User: The target is an NAD(P)H-dependent oxidoreductase from Bacteroidota.

Target sequence: MITVIASTNRKESGARQFATHYYELLRQLTDEPVQLLALEEIAHDWFHPDMYDPDKQAPSLRRLQETYILPADKFVFVIPEYNGGFPGVLKLFLDAVSVYRYRDNFHGKKAALVGIATGRAGNLRGMEHLTGILNHLGVIVLPNKLPISSIERLMDEEGRITDPATRQAIEQQARAFLDF

Starting nanobody, numbered sequentially along its chain: DVQLVESGGGLVQAGGSLRLSCAASGFTIIDYATYWGRQAPGKGREWVSGILDKDGFTAYASSVKGRFTISRDNAKNTLYLQMNNLKPEDTALYYCAKKLTRSSSSSSGRRSSYWGQGTQVTVSS

Computed backbone of the complex, before any changes:
């Protein structure tokens, strides 16, 4: 199973649009189950001082972990650039799910990273920071990290990815990741 | 040869129950993560429920949690799915699957699972 993660809690983000595109593409390229987790859709009751106690974690967080993390073999992280890095909600989410069944979440699993930005760097720095965290969690990261810059020019008014070179780059990474 | 043979599907009214069985051969069911998936017409495969390790840790998709129960019988080398309070949106081809590697091991390459041909479940409104 593959989980595509739109890695921001910001509503109607570019990350959601690219993650949706990636999700639909993977469903065409593989007959493995593919799921989309948008962090904008998570409940707000899991971030609190007691979240580091497995007996006090929100049921909403436990349901997300059981559905999207524990059964997955591969992850695609679509990560927008916030303050030169990846979004804080992603780090908090990784910390929260690590409290329960730590070794079953990520260890030995694989990830592909897609950095997106309105700026020119395509979140290269955020992808490298996340790689270090994922490696600590036991994740094997695809070396082909995909930076996507100037994203407002790559989409139509409905948020569909229209730029042919961008679509081809995403497809090339997705195919490589399926074989990884 | 690995084989997974699903049975127990059929037509049922909304609110009804079905129990699916998956007879496994060519491997020992306790040694691998196993799961149920489903595929509605014109849709991709959806993960439903799994037994994720040797200790029998079970996990469920949020759409089925509280209604479906996964279990296994190690002596019969068989995986089960008890489906209660069925809804029309549960209509799908249900298949069982074995991960290609042992529990908690990474998979490599394009395939992560071996699966059976499935059994049809149809829930009428």
């Amino acid at each position: 199973m593959i989980t595509v993660i739109a890695s921001t809690n910001r509503k109607e983000s570019g990350a959601r649009q690219f993650a949706t595109h990636y999700y639909e593409l993977l469903r065409q390229l593989t007959d493995e189950p593919v799921q989309l987790l948008a962090l904008e859709e998570i409940a707000h009751d899991w971030f609190h001082p007691d979240m580091y106690d497995p007996d006090k974690q929100a049921p909403s967080l436990r349901r997300l972990q059981e559905t999207y993390i524990l059964p997955a073999d591969k992850f695609v992280f679509v990560i927008p650039e916030y303050n030169g890095g990846f979004p804080g909600v992603l780090k908090l989410f990784l910390d929260a799910v690590s409290v329960y069944r730590y070794r079953d979440n990520f260890h030995g699993k694989k990830a592909a990273l897609v950095g997106i930005a309105t700026g020119r760097a395509g979140n290269l720095r955020g992808m490298e920071h996340l790689t270090g965290i994922l490696n600590h969690l036991g994740v094997i990261v695809l070396p082909n990290k995909l930076p996507i810059s100037s994203i407002e020019r790559l989409m139509d008014e409905e948020g569909r990815i229209t730029d042919p070179a961008t679509r081809q780059a995403i497809e090339q990474q997705a195919r490589a990741f399926l074989d990884f | 040869d690995v084989q997974l043979v699903e049975s127990g599907g059929g037509l049922v009214q909304a609110g009804g129950s079905l129990r699916l069985s998956c007879a496994a051969s060519g491997f020992t069911i306790i040694d691998y993560a196993t799961y149920w998936g489903r595929q509605a017409p014109g849709k991709g495969r959806e993960w439903v429920s799994g037994i994720l390790d040797k200790d029998g840790f079970t996990a469920y998709a949020s759409s089925v949690k509280g209604r479906f129960t996964i279990s296994r019988d190690n002596a019969k080398n068989t995986l089960y799915l008890q489906m209660n309070n069925l809804k029309p949106e549960d209509t799908a081809l249900y298949y069982c699957a074995k991960k290609l590697t042992r529990s908690s091991s990474s998979s490599s390459g394009r395939r992560s699972s071996y699966w059976g041909q499935g059994t049809q479940v149809t829930v009428s409104s």

Model: All structures and binding outcomes here are computational predictions, and none has been measured.

User: The first step is D53W, in the binder's CDR2. What does it do?

Model: The predicted effect is neutral, so the starting design remains the current lead. Asp53 forms a salt bridge with the target's Arg101 but sits near the like-charged Asp104. Tryptophan removes both attraction and repulsion, and rests against those residues and the target's Leu70. The binder's Asp55 picks up the bridge to Arg101, which may explain why little changes.

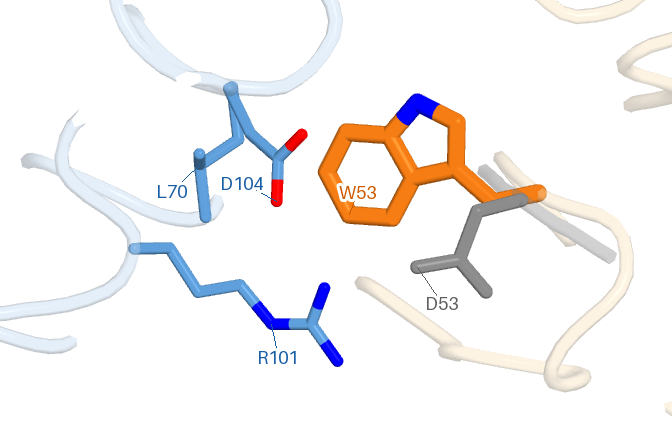
D53W, with the old side chain in gray, the new one in orange, and target residues Leu70, Arg101 and Asp104 in blue. Dashes in these pictures mark polar contacts in a single prediction; the description keeps to bonds found in a majority of the models.

User: What about D53L?

Model: Again, essentially no change is predicted. Leucine lies against the target's Arg101 and Asp104, and the binder's Asp55 once more takes over the salt bridge. Nearby, the binder's Leu52 trades the target's Leu70 for Pro71.

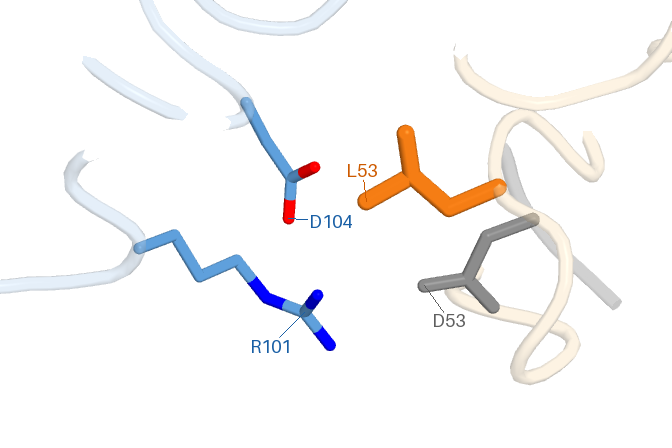
D53L beside the target's Arg101 and Asp104.

User: And proline there, D53P?

Model: This too is predicted to be neutral. Pro53 makes no lasting contact with the target, while the binder's Asp55 again pairs with the target's Arg101. Position 53 seems tolerant because a neighbor can supply the charge.

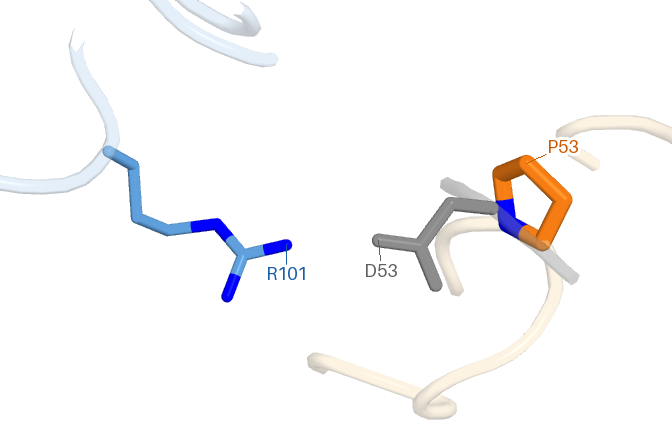
D53P with the target's Arg101.

User: How does S112Y, in CDR3, fare?

Model: Its predicted effect is strongly negative. The small Ser112 hydrogen-bonds to the target's Glu32 and Asp73. Tyrosine contacts Glu32 and Lys74 but gives up Asp73. Hydrogen bonds also vanish between the binder's Lys99, Gly109 and Arg110 and the target's Pro71, Lys74 and Leu178, respectively, suggesting that the bulky ring displaces the loop.

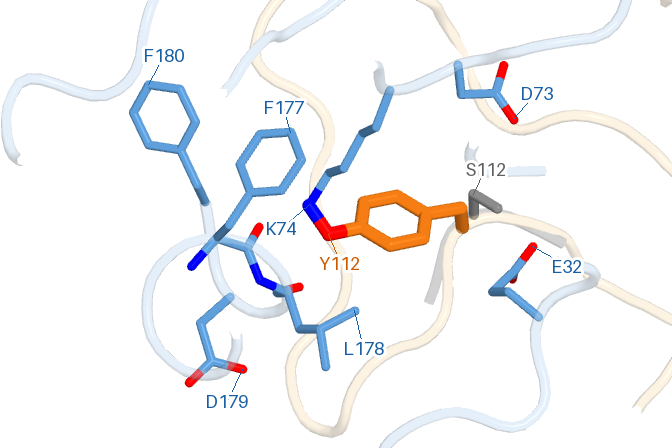
S112Y among target residues including Glu32, Asp73, Lys74 and Leu178.

User: What happens with G109N, in the same loop?

Model: The predicted effect is negative. Gly109 uses its backbone to hydrogen-bond with the target's Lys74 and the backbone of Phe180. Asparagine loses these bonds and only grazes the target's Leu178, whose backbone bond to the binder's Arg110 also disappears. Glycine probably permits a close approach or a backbone shape that a side chain hinders.

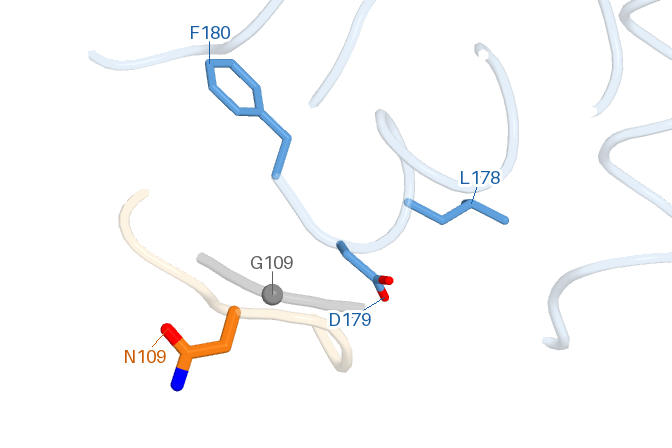
G109N near the target's Leu178, Asp179 and Phe180.

User: What does the neighboring mutation R110Y do?

Model: It has a large negative predicted effect. Arg110, in CDR3, forms a salt bridge with the target's Asp179, rests on Leu178, and hydrogen-bonds to the backbones of Leu29 and Leu178. Tyrosine lacks the positive charge that suits Asp179, but the variant cannot be placed reliably on the target, so its contacts are unknown.

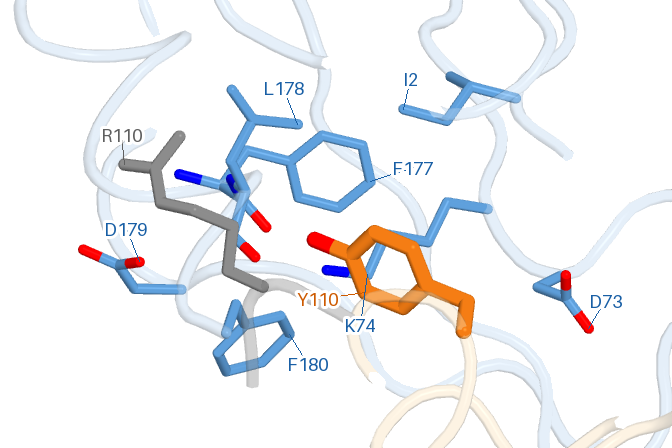
The R110Y variant overlaid on the earlier design's pose, with target residues including Lys74, Leu178 and Asp179.

User: And a smaller residue, R110V?

Model: The effect is predicted to be negative. Valine keeps the backbone bond to the target's Leu178, which needs no particular side chain, but loses the packing there and the links to Leu29 and Asp179. Arginine's reach and charge appear to matter.

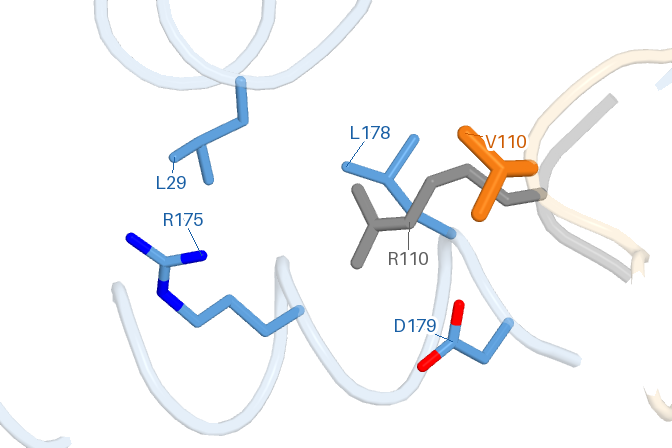
R110V with the target's Leu29, Arg175, Leu178 and Asp179.

User: The next step is K99W, near the start of CDR3. What is the result?

Model: A strongly negative effect is predicted. Lys99 makes a salt bridge with the target's Asp73 and donates a hydrogen bond to the backbone of Pro71. No dependable binding arrangement emerges with tryptophan. A broad, neutral ring is presumably a poor substitute for a slender, charged side chain beside this acidic loop.

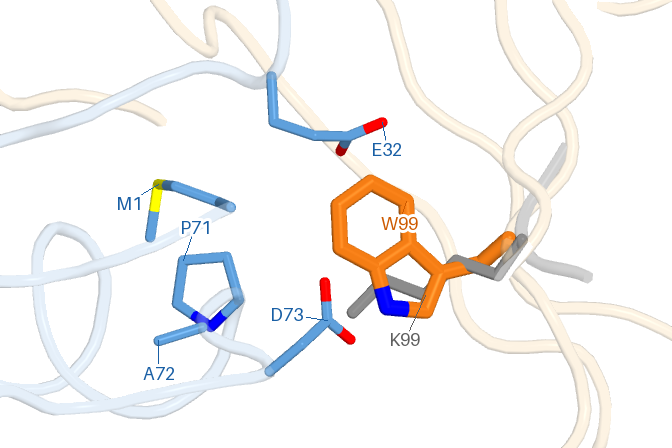
The K99W variant superimposed on the earlier design's pose, near target residues including Glu32, Pro71 and Asp73.

User: What about S112D?

Model: Here the predicted effect is sharply negative. Serine's hydroxyl can donate a hydrogen bond to the target's Glu32 or Asp73, whereas aspartate would bring another negative charge to them. Repulsion is a likely cause, though the modelled complex is too uncertain to show it.

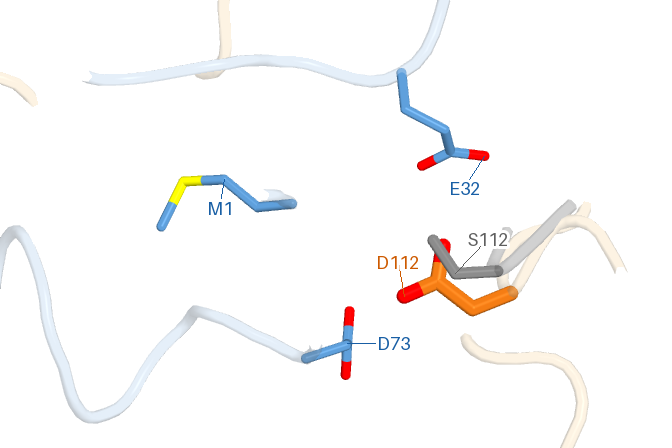
S112D beside the target's Met1, Glu32 and Asp73.

User: How does S106N, also in CDR3, turn out?

Model: It comes out negative in the prediction. Ser106 only brushes the target's Gly108, and asparagine has no consistent partner. The binder's Arg110 also ceases to sit near the target's like-charged Arg175, which should be harmless. The contacts do not explain this result.

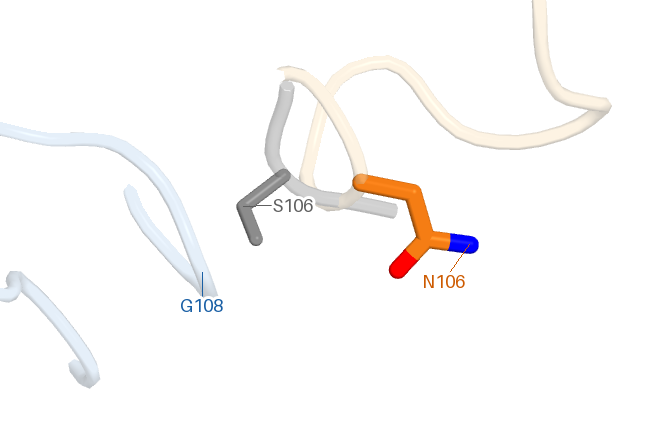
S106N with the target's Gly108.

User: What does R110S do?

Model: Its predicted effect is negative. Serine still touches the target's Leu178 but loses the Asp179 salt bridge and the hydrogen bonds to Leu29 and Leu178. Elsewhere, the binder's Tyr35 meets the target's Pro33, and the binder's Ser104 bonds to the target's Asp73, apparently without making up the loss.

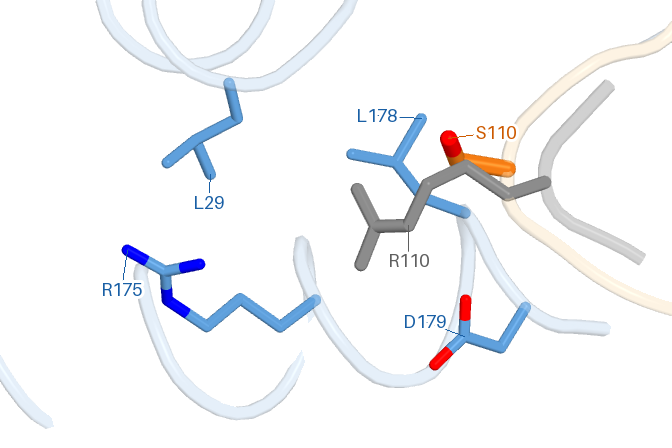
R110S near the target's Leu29, Arg175, Leu178 and Asp179.

User: And G109V?

Model: The prediction is negative. Valine makes only glancing contact with the target's Lys74, Leu178 and Asp179, and the backbone bonds to Lys74 and Phe180 are gone. With polar and nonpolar replacements both losing ground, the position seems to favor having no side chain.

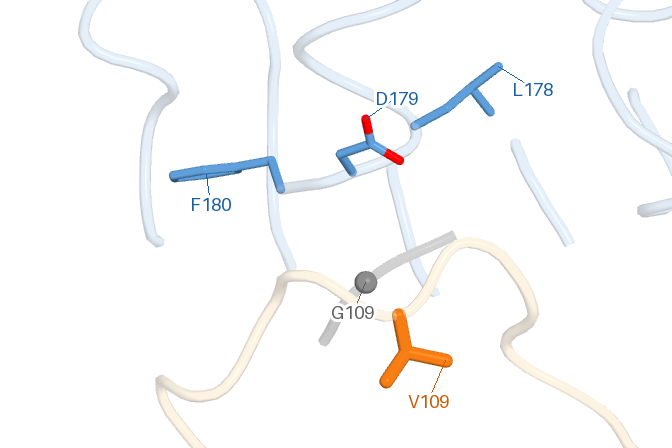
G109V beside the target's Leu178, Asp179 and Phe180.

User: How does R110H compare with the current lead?

Model: This mutation has a negative predicted effect. Histidine, shorter than arginine and mostly uncharged, leans on the target's Leu178 without reproducing the salt bridge or hydrogen bonds. The binder's Gly109 also loses its bond to the target's Lys74.

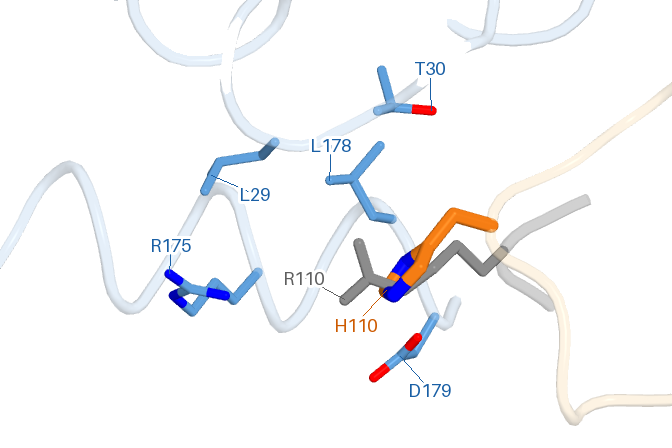
R110H with target residues including Leu29, Leu178 and Asp179.

User: What about R110I?

Model: The predicted effect is strongly negative. Isoleucine merely skims the target's Leu178 and Asp179, lacking even the backbone bond that valine keeps. The binder's Ser112 stops packing against the target's Asp73, and a new bond from the binder's Ser105 to the backbone of the target's His107 does not appear to compensate.

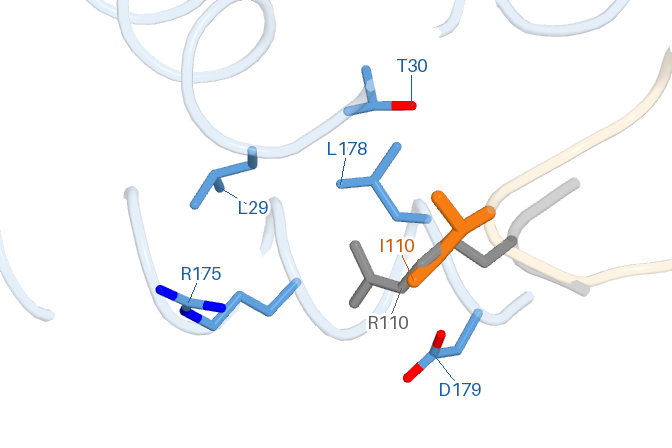
R110I among target residues including Leu29, Arg175, Leu178 and Asp179.

User: In CDR2, what does F57P do?

Model: The predicted effect is positive, and this variant becomes the current lead. Phe57 lies against the target's Leu70, Tyr100 and Arg101, whereas proline sits against Glu66 on a target helix. The binder's Trp47 and Leu52 gain packing with the target's Thr67 and Pro71, respectively, while the binder's Lys65 loses its salt bridge to Glu66. Removing the large ring may let this face settle more closely.

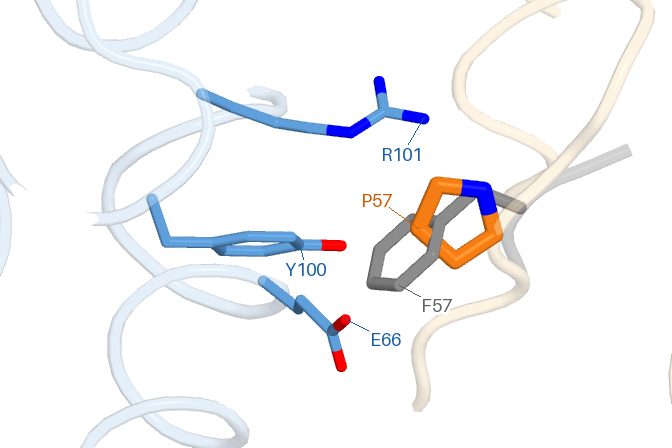
F57P, with the old binder overlaid on the new pose, beside the target's Glu66, Tyr100 and Arg101.

User: With F57P carried forward, what happens with L52N in CDR2?

Model: A large negative effect is predicted, so Leu52 stays. Leucine covers the target's Leu70 and Pro71, a nonpolar patch. Asparagine is similar in size but polar, and its amide probably suits that surface poorly. The variant has no trustworthy pose from which to read new contacts.

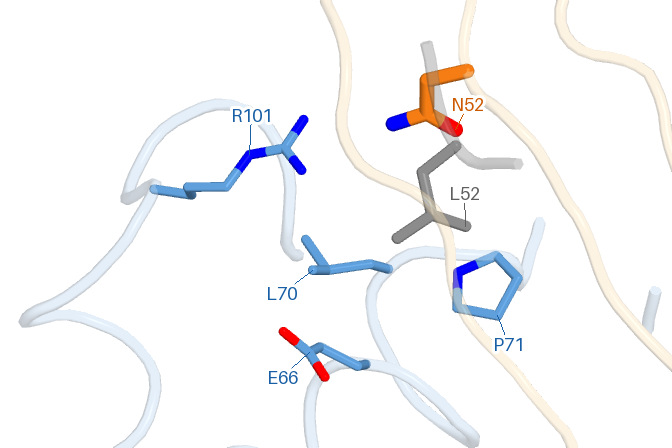
L52N with the target's Glu66, Leu70, Pro71 and Arg101.

User: And changing position 57 again, with P57L?

Model: This step has a positive predicted effect, making the Leu57 design the current lead. Leucine exchanges proline's contact with the target's Glu66 for packing against Arg101. Farther away, the binder's Gly109 recovers its backbone bond to the target's Phe180. A medium aliphatic side chain may reach Arg101 without phenylalanine's bulk, though the distant bond could also contribute.

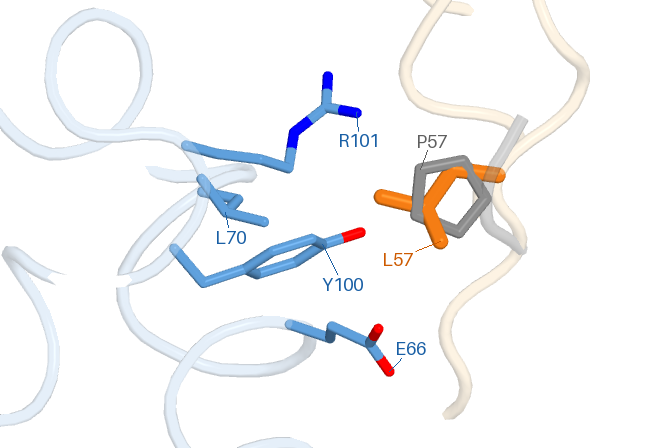
P57L near the target's Glu66, Leu70, Tyr100 and Arg101.

User: What does R110L do on that design?

Model: The effect is predicted to be strongly negative, and Arg110 is kept. Leucine hardly reaches the target's Leu178 and Asp179, losing arginine's salt bridge and hydrogen bonds. The binder's Gly109 and Ser112 also lose their bonds to the backbones of the target's Phe180 and Met1, respectively, which suggests that arginine helps seat the surrounding loop.

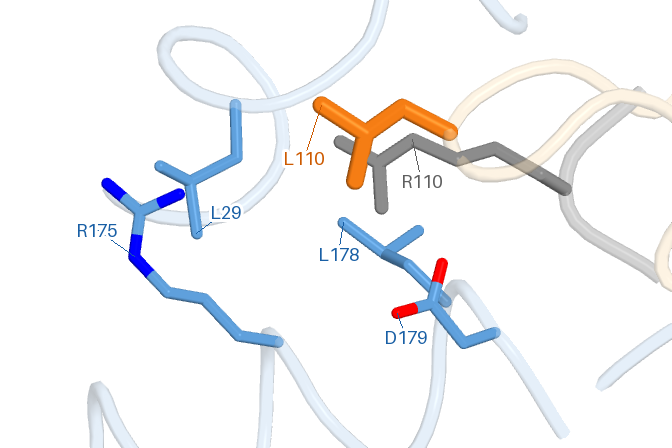
R110L beside the target's Leu29, Arg175, Leu178 and Asp179.

User: Which design is best overall?

Model: The predictions favor the starting nanobody with the single net mutation F57L, reached through F57P and then P57L. It is expected to bind better than the start, and its interface is modelled with confidence.

Final sequence: DVQLVESGGGLVQAGGSLRLSCAASGFTIIDYATYWGRQAPGKGREWVSGILDKDGLTAYASSVKGRFTISRDNAKNTLYLQMNNLKPEDTALYYCAKKLTRSSSSSSGRRSSYWGQGTQVTVSS

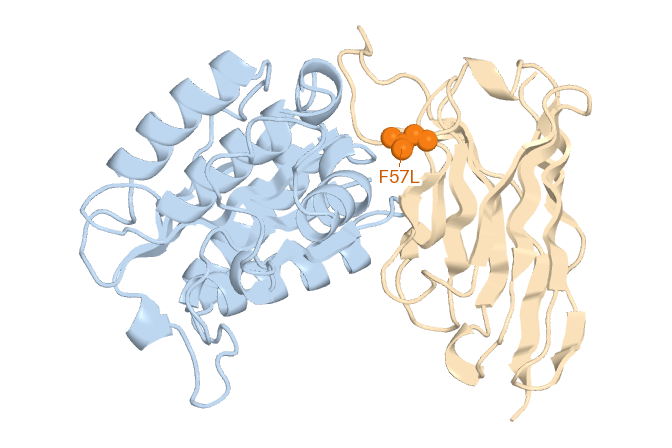
The whole final complex, with the target in pale blue, the binder in pale orange and the F57L side chain as orange spheres.

User: What does this target want from a binder?

Model: The predictions favor a CDR3 that matches the target's acidic residues and accessible backbone. That means long, positive side chains at binder positions 99 and 110: lysine for the target's Asp73 and Pro71, and arginine for its Asp179, Leu178 and Leu29. Glycine at 109 suits backbone bonding to the target's Lys74 and Phe180, and a small hydrogen-bond donor, serine, at 112 suits its Glu32 and Asp73.

In CDR2, they favor moderately sized nonpolar side chains, with Leu52 on the target's Leu70 and Pro71, and Leu57 against its Arg101. The binder's framework residues Arg45 and Trp47 add packing, though no mutation tests them. Position 53 accepts varied side chains without gain, apparently because the binder's Asp55 can stand in.

The predictions argue against replacing Arg110 or Gly109 in the binder, a bulky aromatic at 99 or 112, a negative charge at 112, and asparagine at 52 or, for unclear reasons, at 106.